The target is the bacterial UPF0349 protein AUC31_04210.

Target sequence: MNPIIEFCMSNLANGSEESFAKLEQDPNLDVLEYGCLSYCSQCAESLFALVNGEIVEADTPEELTKKIYEFIEENPLF

Starting antibody Fv, with heavy (HC) and light (LC) chains each numbered sequentially: VH: EVQLVQSGAEVKKPGASVKVSCKASGYNFPNHIVHWVRQAPGQGLEWIGGILAALDAPVYRRKFQGRVTMTADTSTSTVYMELSSLRSEDTAVYYCARQMALGMFDVWGQGTLVTVSS VL: DVQVTQSPSSLSASVGDRVTITCRSSQSLQTSSGFNFLSWYLHKPGKAPQLLIYEASTRFSGVPDRFSGSGSGTDFTLTISSLQPEDFATYYCMQSLYDEFTFGQGTKVEIK

The predicted pose of the binder on its target:
């Protein structure tokens, strides 16, 4: 089972799009966008994604991508 | 082992408040959304709201806005749901549940019976 | 406001029967990436609900092969290919794409 990486559409518009595009190229990941969830509040100053439902945050798209891969490596459920 | 363990049953009078706890273990609690769902006798499941502890970001179903408060204590890995101005129709079993990918609820607490009677 | 409607509300069946439950959403639950935010749960009195199916058709870990999900967009089906004694329960679908997550009203499967 591939890890599922979910990007909020408003966060994509704020700067996480480069991370989304890089991760989307990886055939071992299931990468998708979803609507901005009102209960996540506005992610004012950080980029983020959900990895199997767990939030991962970063300040830049390069850092976000790196943290997502580190998270997957450290949490090898599959 | 991932677990959600809830506080015990409560009996309340109309107009009172109740606060139910849900203690998480076995996972990185602050970074997953925890939801509350209830079931009144003879009724289906009803979503109440959820909270992401890492952001202190609760979201409530509009029906409960103004009567429900959800909080989290990261030091004890515990989520609380407080429901005020109780009525007899609030009698239900209240469950907490962890959100995983695609909004699925993979782990549930055992349920807390709240009885509102005069 | 997304409405999710199950059919039937209840049914009676015997062990070994094939059971089909439908779930219809008033709006599409499928994202542009093709993922469906629809999950199925089993609920017995006195117990917590149990996840059966997520993403419309993916069985959750440890769920027996007799449970299968299908459909996309607005129309979804849960099928139990050969009903077992432990399968007599109430089944719920849930949408998780739009705010206010919503459950279907439930389908009670009773022994005939």
């Amino acid at each position: 089972m591939n890890p599922i990486i979910e990007f909020c559409m408003s966060n994509l518009a704020n700067g996480s799009e480069e991370s989304f595009a890089k991760l989307e190229q990886d055939p071992n990941l299931d990468v998708l966008e979803y609507g901005c969830l009102s209960y996540c509040s506005q992610c004012a100053e950080s980029l983020f994604a959900l990895v199997n439902g767990e939030i991962v945050e970063a300040d830049t798209p390069e850092e976000l991508t790196k943290k997502i891969y580190e998270f997957i490596e450290e949490n090898p459920l599959f | 082992e991932v677990q959600l363990v809830q506080s015990g049953a409560e009996v309340k009078k109309p107009g009172a408040s109740v606060k139910v706890s849900c203690k998480a273990s076995g996972y990185n609690f602050p970074n997953h959304i925890v939801h509350w769902v209830r079931q009144a006798p003879g009724q289906g499941l009803e979503w109440i709201g959820g909270i992401l502890a890492a952001l202190d970001a609760p979201v409530y179903r509009r029906k409960f806005q103004g009567r429900v408060t959800m909080t989290a204590d990261t030091s004890t890995s515990t989520v609380y749901m407080e429901l005020s101005s109780l009525r007899s129709e609030d009698t239900a079993v209240y469950y907490c549940a962890r959100q995983m990918a695609l909004g699925m609820f993979d782990v549930w607490g055992q349920g807390t019976l709240v009885t509102v009677s005069s | 406001d997304v409405q999710v409607t199950q059919s039937p509300s209840s049914l009676s069946a015997s062990v070994g029967d094939r059971v089909t439950i439908t779930c219809r959403s008033s709006q599409s639950l499928q994202t542009s990436s093709g993922f469906n935010f629809l999950s199925w749960y089993l609920h017995k009195p006195g117990k917590a609900p149990q996840l059966l199916i997520y993403e419309a058709s993916t069985r959750f870990s440890g769920v027996p092969d007799r449970f299968s999900g299908s459909g996309s967009g607005t129309d979804f089906t849960l099928t139990i290919s050969s009903l077992q004694p432990e399968d007599f329960a109430t089944y719920y679908c849930m949408q998780s794409l739009y705010d206010e997550f919503t459950f279907g009203q439930g389908t009670k499967v009773e022994i005939k």

All structures and outcomes here are computed, and none has been confirmed by experiment.

## Design 1: LC 37

LC p.Phe37Met is a predicted setback, so the starting design remains the running best. LC Phe37, in CDR-L1, rests against target Leu32 and Tyr34, while the methionine variant cannot be placed reliably. Both side chains are hydrophobic, which suggests that the flat, rigid ring matters on this target strand.

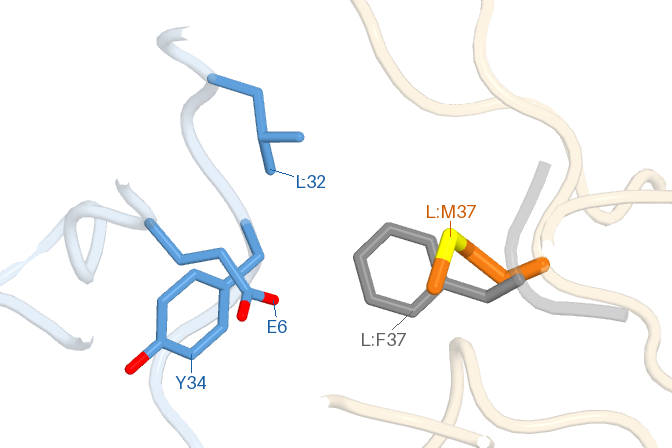
LC p.Phe37Met, overlaid on the earlier pose, with the old side chain gray, the new one orange and target Glu6, Leu32 and Tyr34 blue. The close-ups each come from a single predicted structure, whose polar contacts are dashed; the text follows the consensus of the predictions, so the two can differ.

## Design 2: HC 58 and 102

HC p.Pro58Lys + HC p.Leu102Phe increases predicted affinity and becomes the running best. In CDR-H3, Phe102 keeps leucine's contacts with target Ile4 and Leu32 and its backbone hydrogen bond to Glu6. In CDR-H2, Lys58 makes a backbone hydrogen bond to target Gln42, where proline had no stable contact.

Nearby, the HC Gly50 backbone bonds to target Tyr39, and HC Leu55 reaches target Phe48 and Glu57. Removing proline may let the loop settle closer, but neither change is tested alone.

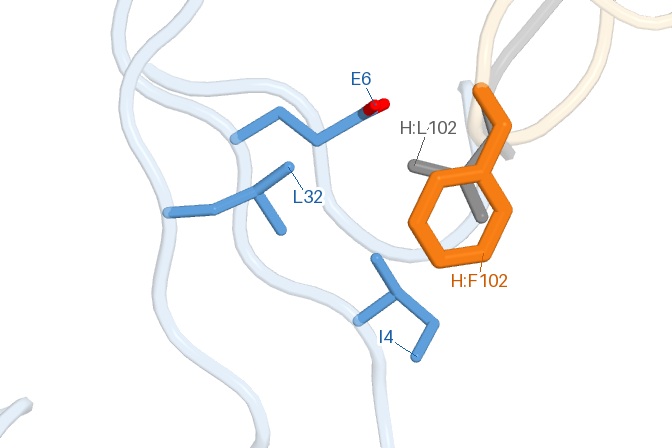
HC p.Leu102Phe with target Ile4, Glu6 and Leu32.

## Design 3: HC 102

On this prediction, HC p.Phe102Val would make binding far weaker than the running best, and it is dropped. The ring lay against target Ile4 and Leu32, and with valine no dependable pose emerges. Since leucine also makes those contacts, the likely problem is valine's short, beta-branched shape.

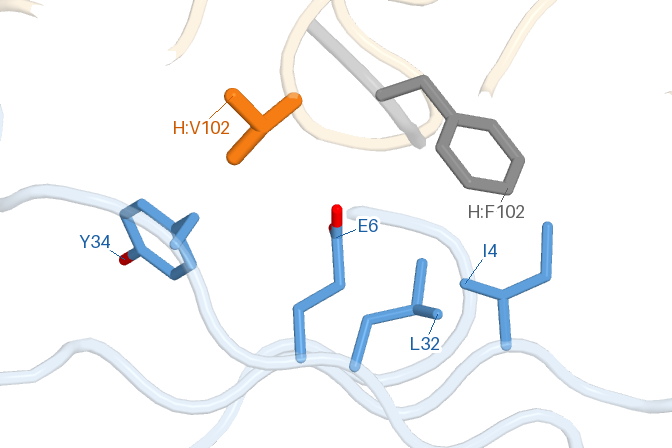
HC p.Phe102Val with target Ile4, Glu6, Leu32 and Tyr34.

## Design 4: HC 59, LC 37 and 99

For HC p.Val59Ile + LC p.Phe37Arg + LC p.Asp99Ile, predicted binding moves sharply downward, and nothing is kept. In the running best, HC Val59 touches target Ser38 and Tyr39, LC Phe37 covers target Leu32 and Tyr34, and LC Asp99 hydrogen-bonds to target Ser38. The variant's pose is uncertain. Putting a charge on a hydrophobic patch and removing a hydrogen-bond acceptor are both plausible costs.

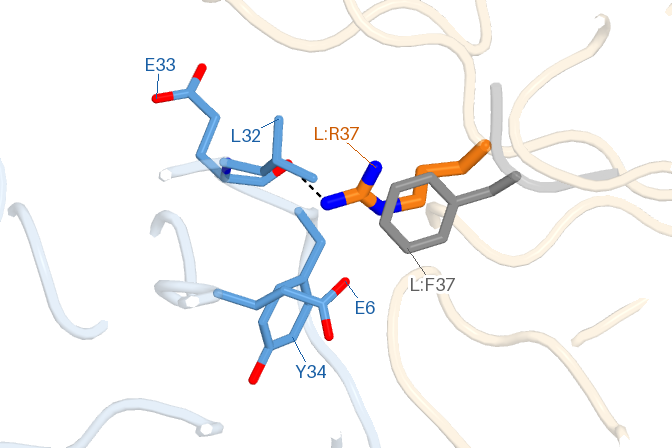
LC p.Phe37Arg with target Glu6, Leu32, Glu33 and Tyr34.

## Design 5: HC 31, LC 37

The HC p.Asn31Ile + LC p.Phe37Leu variant shows much poorer predicted binding and is discarded. HC Asn31, in CDR-H1, hydrogen-bonds to target Glu54 and pairs backbone to backbone with target Ile55. Isoleucine has no polar side chain to offer Glu54, and leucine removes the LC 37 ring. Either could be responsible, and there is no trustworthy pose to inspect.

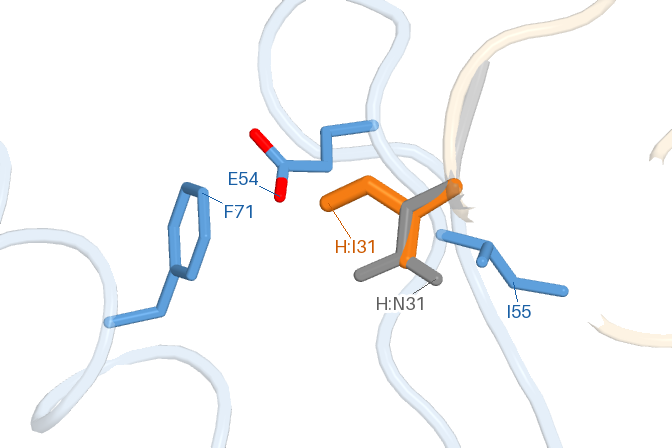
HC p.Asn31Ile, overlaid on the earlier pose, with target Glu54, Ile55 and Phe71.

## Design 6: HC 52, 54 and 100

HC p.Leu52Tyr + HC p.Ala54Met + HC p.Met100Gln amounts to a large predicted setback, so the running best stands. HC Leu52 sat against target Tyr39, while HC Ala54 only grazed target Ile55 and HC Met100 brushed target Asn52 and Gly53. Two bulkier CDR-H2 residues may crowd the interface, but without a reliable model of the complex that is a guess.

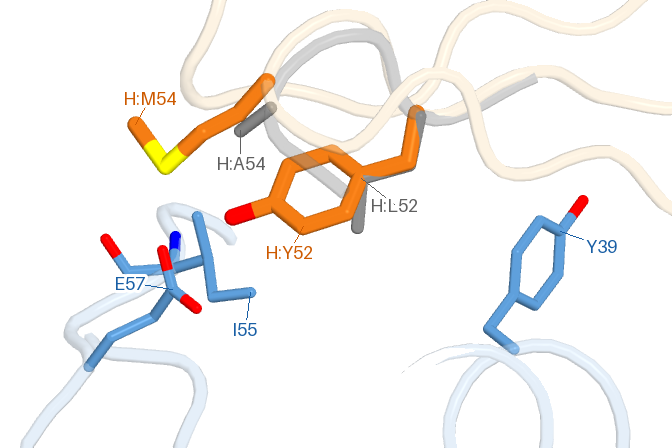
HC p.Leu52Tyr + HC p.Ala54Met, overlaid on the earlier pose, with target Tyr39, Ile55 and Glu57.

## Design 7: HC 99, LC 35

HC p.Gln99Met + LC p.Phe35Pro decreases modelled affinity and is not carried forward. HC 99 is marginal to the interface with either residue. LC Phe35 spanned target Asp30 and Leu32, whereas proline reaches only Leu32. HC Asn28 gains packing against target Glu54, but HC Gly50 loses target Tyr39 and HC Leu55 loses target Glu57. Reduced CDR-L1 coverage is a reasonable suspect, though it is not isolated.

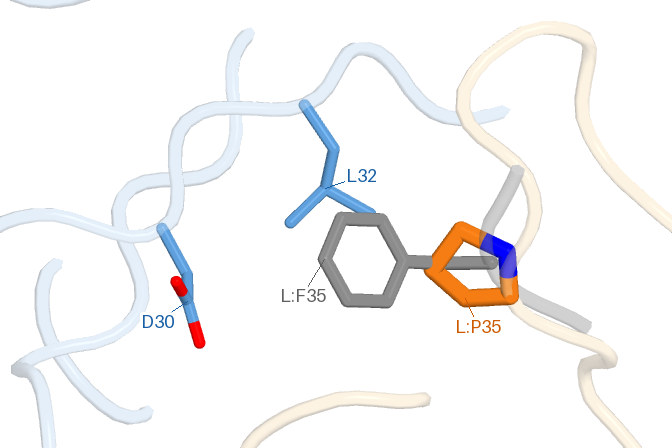
LC p.Phe35Pro with target Asp30 and Leu32.

## Design 8: HC 55, LC 35

With HC p.Leu55Val + LC p.Phe35Ile, computed binding heads steeply downward, and both are dropped. HC Leu55 nestled among target Cys43, Phe48, Ile55 and Glu57, and LC Phe35 lay over target Asp30 and Leu32. No convincing pose is found. Both replacements are smaller and beta-branched, so they may fall short of these surfaces.

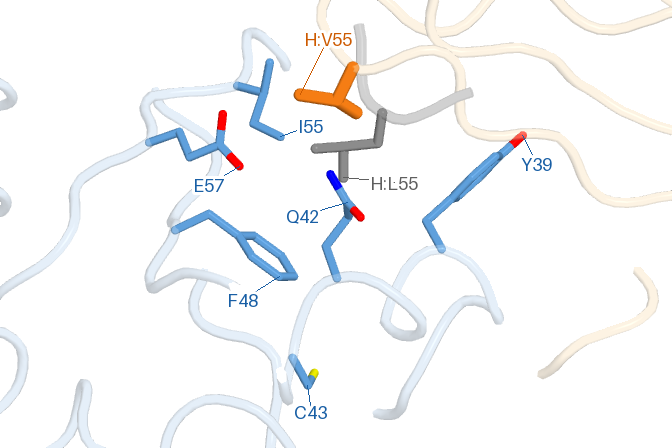
HC p.Leu55Val with target Tyr39, Gln42, Cys43, Phe48, Ile55 and Glu57.

## Design 9: LC 33, 37 and 97

The LC p.Ser33Met + LC p.Phe37His + LC p.Leu97Val variant shows far poorer predicted binding and is set aside. LC Ser33 and Phe37 both touched target Leu32, while LC Leu97 skimmed target Gly35 and Cys36. The new contacts cannot be assigned with confidence. Histidine's smaller, more polar ring may be a poor substitute for phenylalanine, although the other changes could contribute.

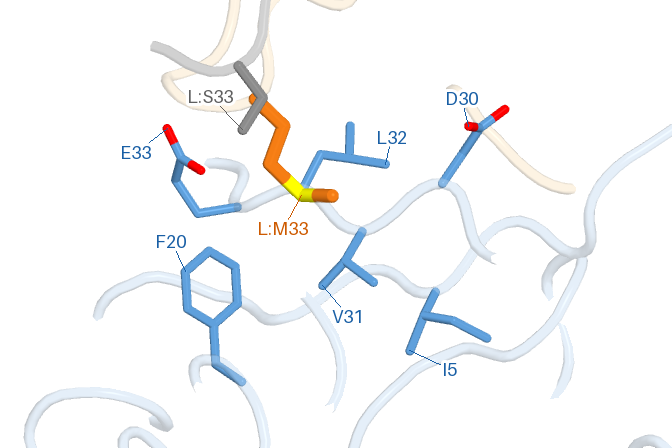
LC p.Ser33Met, overlaid on the earlier pose, with target Ile5, Phe20, Asp30, Val31, Leu32 and Glu33.

## Design 10: HC 32

HC p.His32Tyr is predicted to be roughly neutral, leaving the running best in place. Like histidine, tyrosine contacts and hydrogen-bonds to target Glu54. It trades a hydrogen bond to the target Gly53 backbone for packing there, and HC Leu52 picks up target Ile55. This looks like an even exchange between two polar rings.

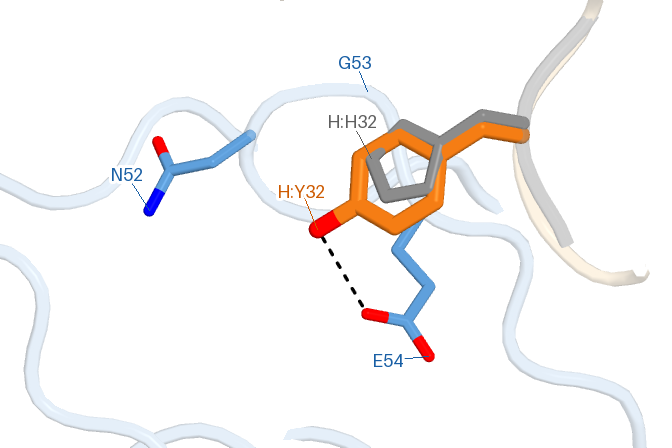
HC p.His32Tyr with target Asn52, Gly53 and Glu54.

## Design 11: HC 32 and 102, LC 101

HC p.His32Tyr + HC p.Phe102Leu + LC p.Phe101Thr leaves predicted affinity about the same and is not adopted. HC Tyr32 behaves as before, HC Leu102 keeps the ring's partners, and LC 101 has no consistent target contact either way. LC Tyr54 gains target Met1, while HC Gly50 and Leu52 lose target Tyr39. Leucine seems adequate at HC 102, a reason not to credit design 2 to phenylalanine alone.

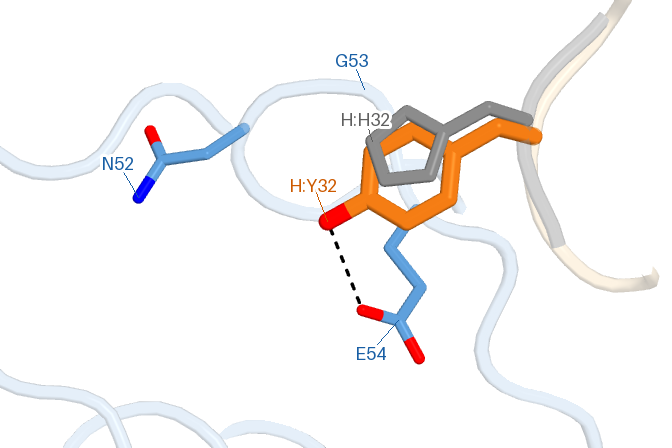
HC p.His32Tyr in this combination, with target Asn52, Gly53 and Glu54.

## Design 12: HC 32, LC 32 and 97

As modelled, HC p.His32Tyr + LC p.Ser32Arg + LC p.Leu97Phe would make binding stronger, and all three enter the running best. LC Arg32 keeps serine's backbone hydrogen bond to target Glu33 and replaces its side-chain bond with packing and a salt bridge. In CDR-L3, where leucine hardly reached the target, Phe97 lies against target Met9 and Tyr34 and bonds backbone to backbone with Gly35.

HC Leu52, LC Thr31 and LC Phe37 gain target Ile55, Leu32 and Glu6 respectively, while HC Ile33, Gly50 and Leu52 let go of target Tyr39. Since HC Tyr32 alone is neutral, the gain probably involves one or both LC changes.

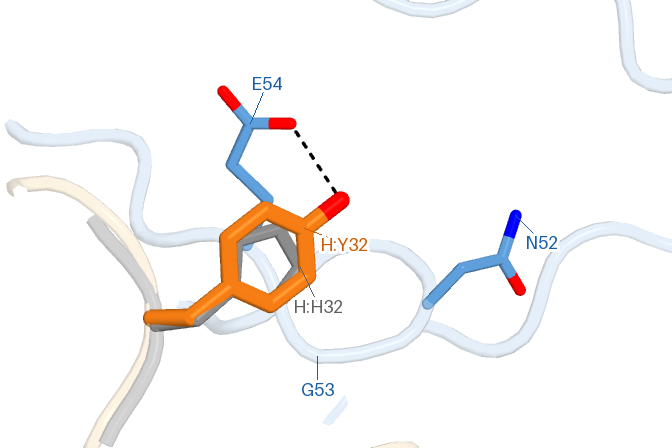
HC p.His32Tyr beside target Asn52, Gly53 and Glu54.

## Design 13: HC 102, LC 37 and 97

For HC p.Phe102Leu + LC p.Phe37Leu + LC p.Phe97Trp, the predicted direction is strongly downward, so none is retained. HC Leu102 shifts from target Ile4 and Leu32 to Glu6 and Tyr34. LC Leu37 only grazes target Leu32, losing Glu6 and Tyr34. LC Trp97 meets target Glu33 and Tyr34 but gives up Met9 and the Gly35 bond.

Among other shifts, LC Glu55 ends up near the like-charged target Asp30. The three phenylalanines share a patch, so replacing them together probably upsets their joint fit.

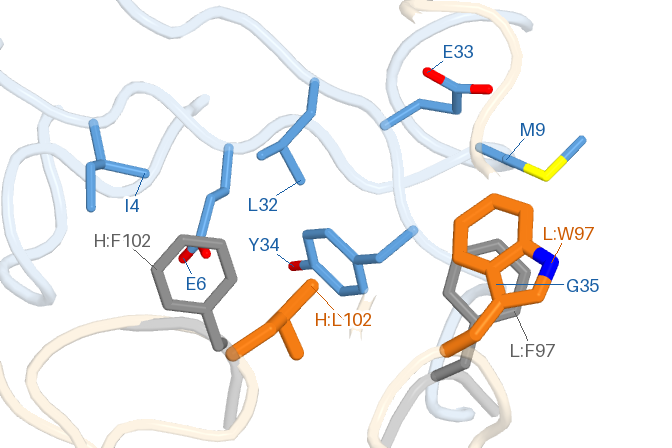
HC p.Phe102Leu + LC p.Phe97Trp with target Ile4, Glu6, Met9, Leu32, Glu33, Tyr34 and Gly35.

## Design 14: HC 101

The HC p.Ala101Ile variant shows better predicted binding and becomes the running best. This CDR-H3 position touches target Ile4 and Asn52 both before and after, and LC Phe37 loses its contact with target Glu6. The gain belongs to this single change, although no new partner explains it. The larger hydrophobic side chain presumably fills the same space more completely.

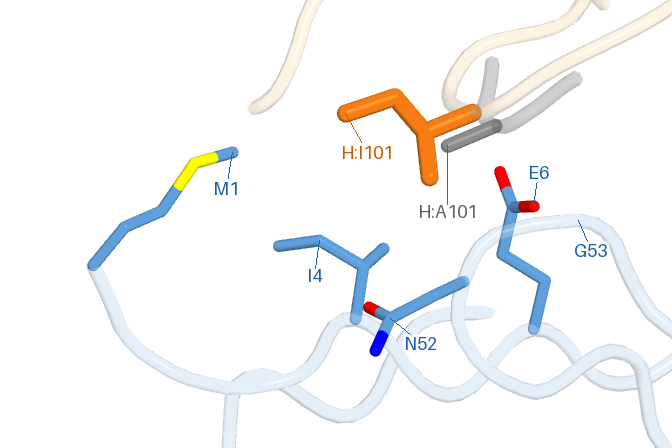
HC p.Ala101Ile with target Met1, Ile4, Glu6, Asn52 and Gly53.

## Design 15: HC 55, LC 99

HC p.Leu55Tyr + LC p.Asp99Ile comes out as a major predicted setback and is dropped. HC Tyr55 keeps target Ile55 and adds Gln42 and Glu57. LC Asp99 touched target Cys36 and hydrogen-bonded to the backbone of Leu37 and Ser38, whereas isoleucine merely brushes that loop. Losing this polar anchor is a plausible cause that also fits design 4, but neither design tests it alone.

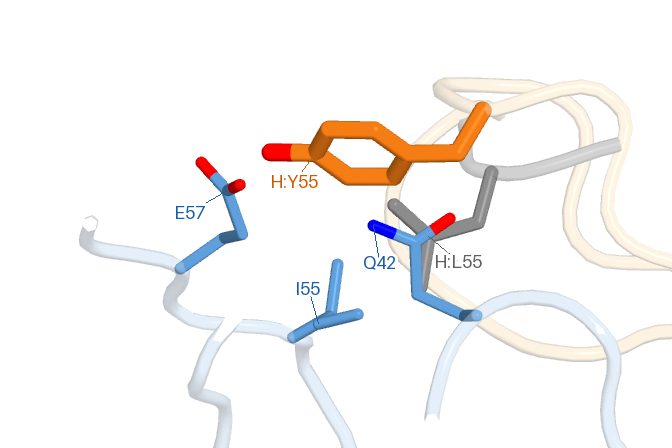
HC p.Leu55Tyr with target Gln42, Ile55 and Glu57.

## Design 16: HC 57, LC 101

HC p.Ala57Ser + LC p.Phe101Arg does not appreciably alter computed affinity, and the running best is unchanged. HC Ser57 just reaches target Gln42, where alanine had no lasting contact, and neither residue at LC 101 engages the target consistently. Both positions appear peripheral.

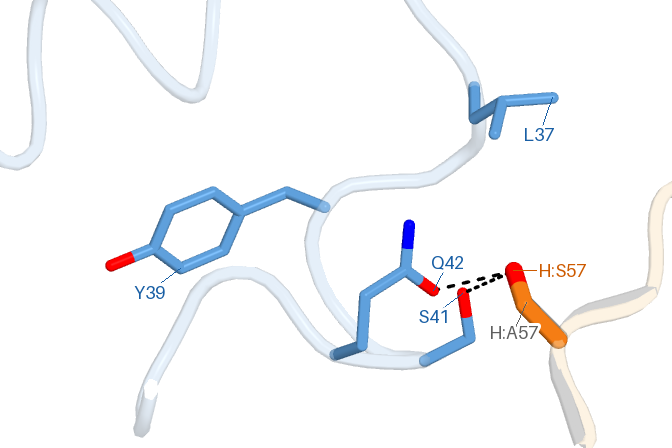
HC p.Ala57Ser with target Leu37, Tyr39, Ser41 and Gln42.

## The overall best

Design 14 is the overall best, with far better predicted binding than the start and a moderately confident modelled interface. It carries HC p.His32Tyr + HC p.Pro58Lys + HC p.Ala101Ile + HC p.Leu102Phe + LC p.Ser32Arg + LC p.Leu97Phe.

Final sequence: VH: EVQLVQSGAEVKKPGASVKVSCKASGYNFPNYIVHWVRQAPGQGLEWIGGILAALDAKVYRRKFQGRVTMTADTSTSTVYMELSSLRSEDTAVYYCARQMIFGMFDVWGQGTLVTVSS VL: DVQVTQSPSSLSASVGDRVTITCRSSQSLQTRSGFNFLSWYLHKPGKAPQLLIYEASTRFSGVPDRFSGSGSGTDFTLTISSLQPEDFATYYCMQSFYDEFTFGQGTKVEIK

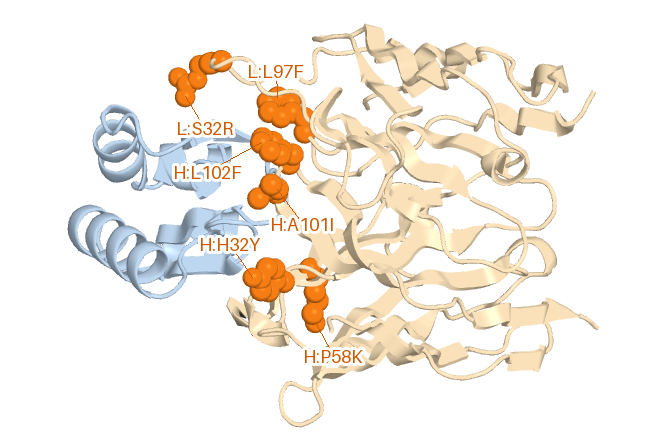
The final complex, with the target pale blue, the binder pale orange and side chains that differ from the start as orange spheres.

## What this target wants

The predictions favor well-fitted hydrophobic side chains over target Ile4, Met9, Leu32 and Tyr34. That means isoleucine at HC 101, phenylalanine or possibly leucine at HC 102, and phenylalanine at LC 35, 37 and 97. The evidence is cleanest at HC 101, HC 102 and LC 37, which are each changed alone. Leucines at HC 52 and 55 cover target Ile55, and HC Val59 meets target Tyr39.

Around that core, the favored designs supply polar partners. HC Asn28, Asn31 and either histidine or tyrosine at HC 32 hydrogen-bond to target Glu54, and LC Asp99 holds the backbone of target Leu37 and Ser38. LC Arg32 lies against target Glu33, although neither its salt bridge nor the HC Lys58 hydrogen bond shows in the final model.

The predictions argue against shortening HC 102 to valine or replacing LC Phe37. On the weaker evidence of combined changes, they also disfavor shrinking HC 55 or LC 35, and putting hydrophobic residues in place of HC Asn31 or LC Asp99.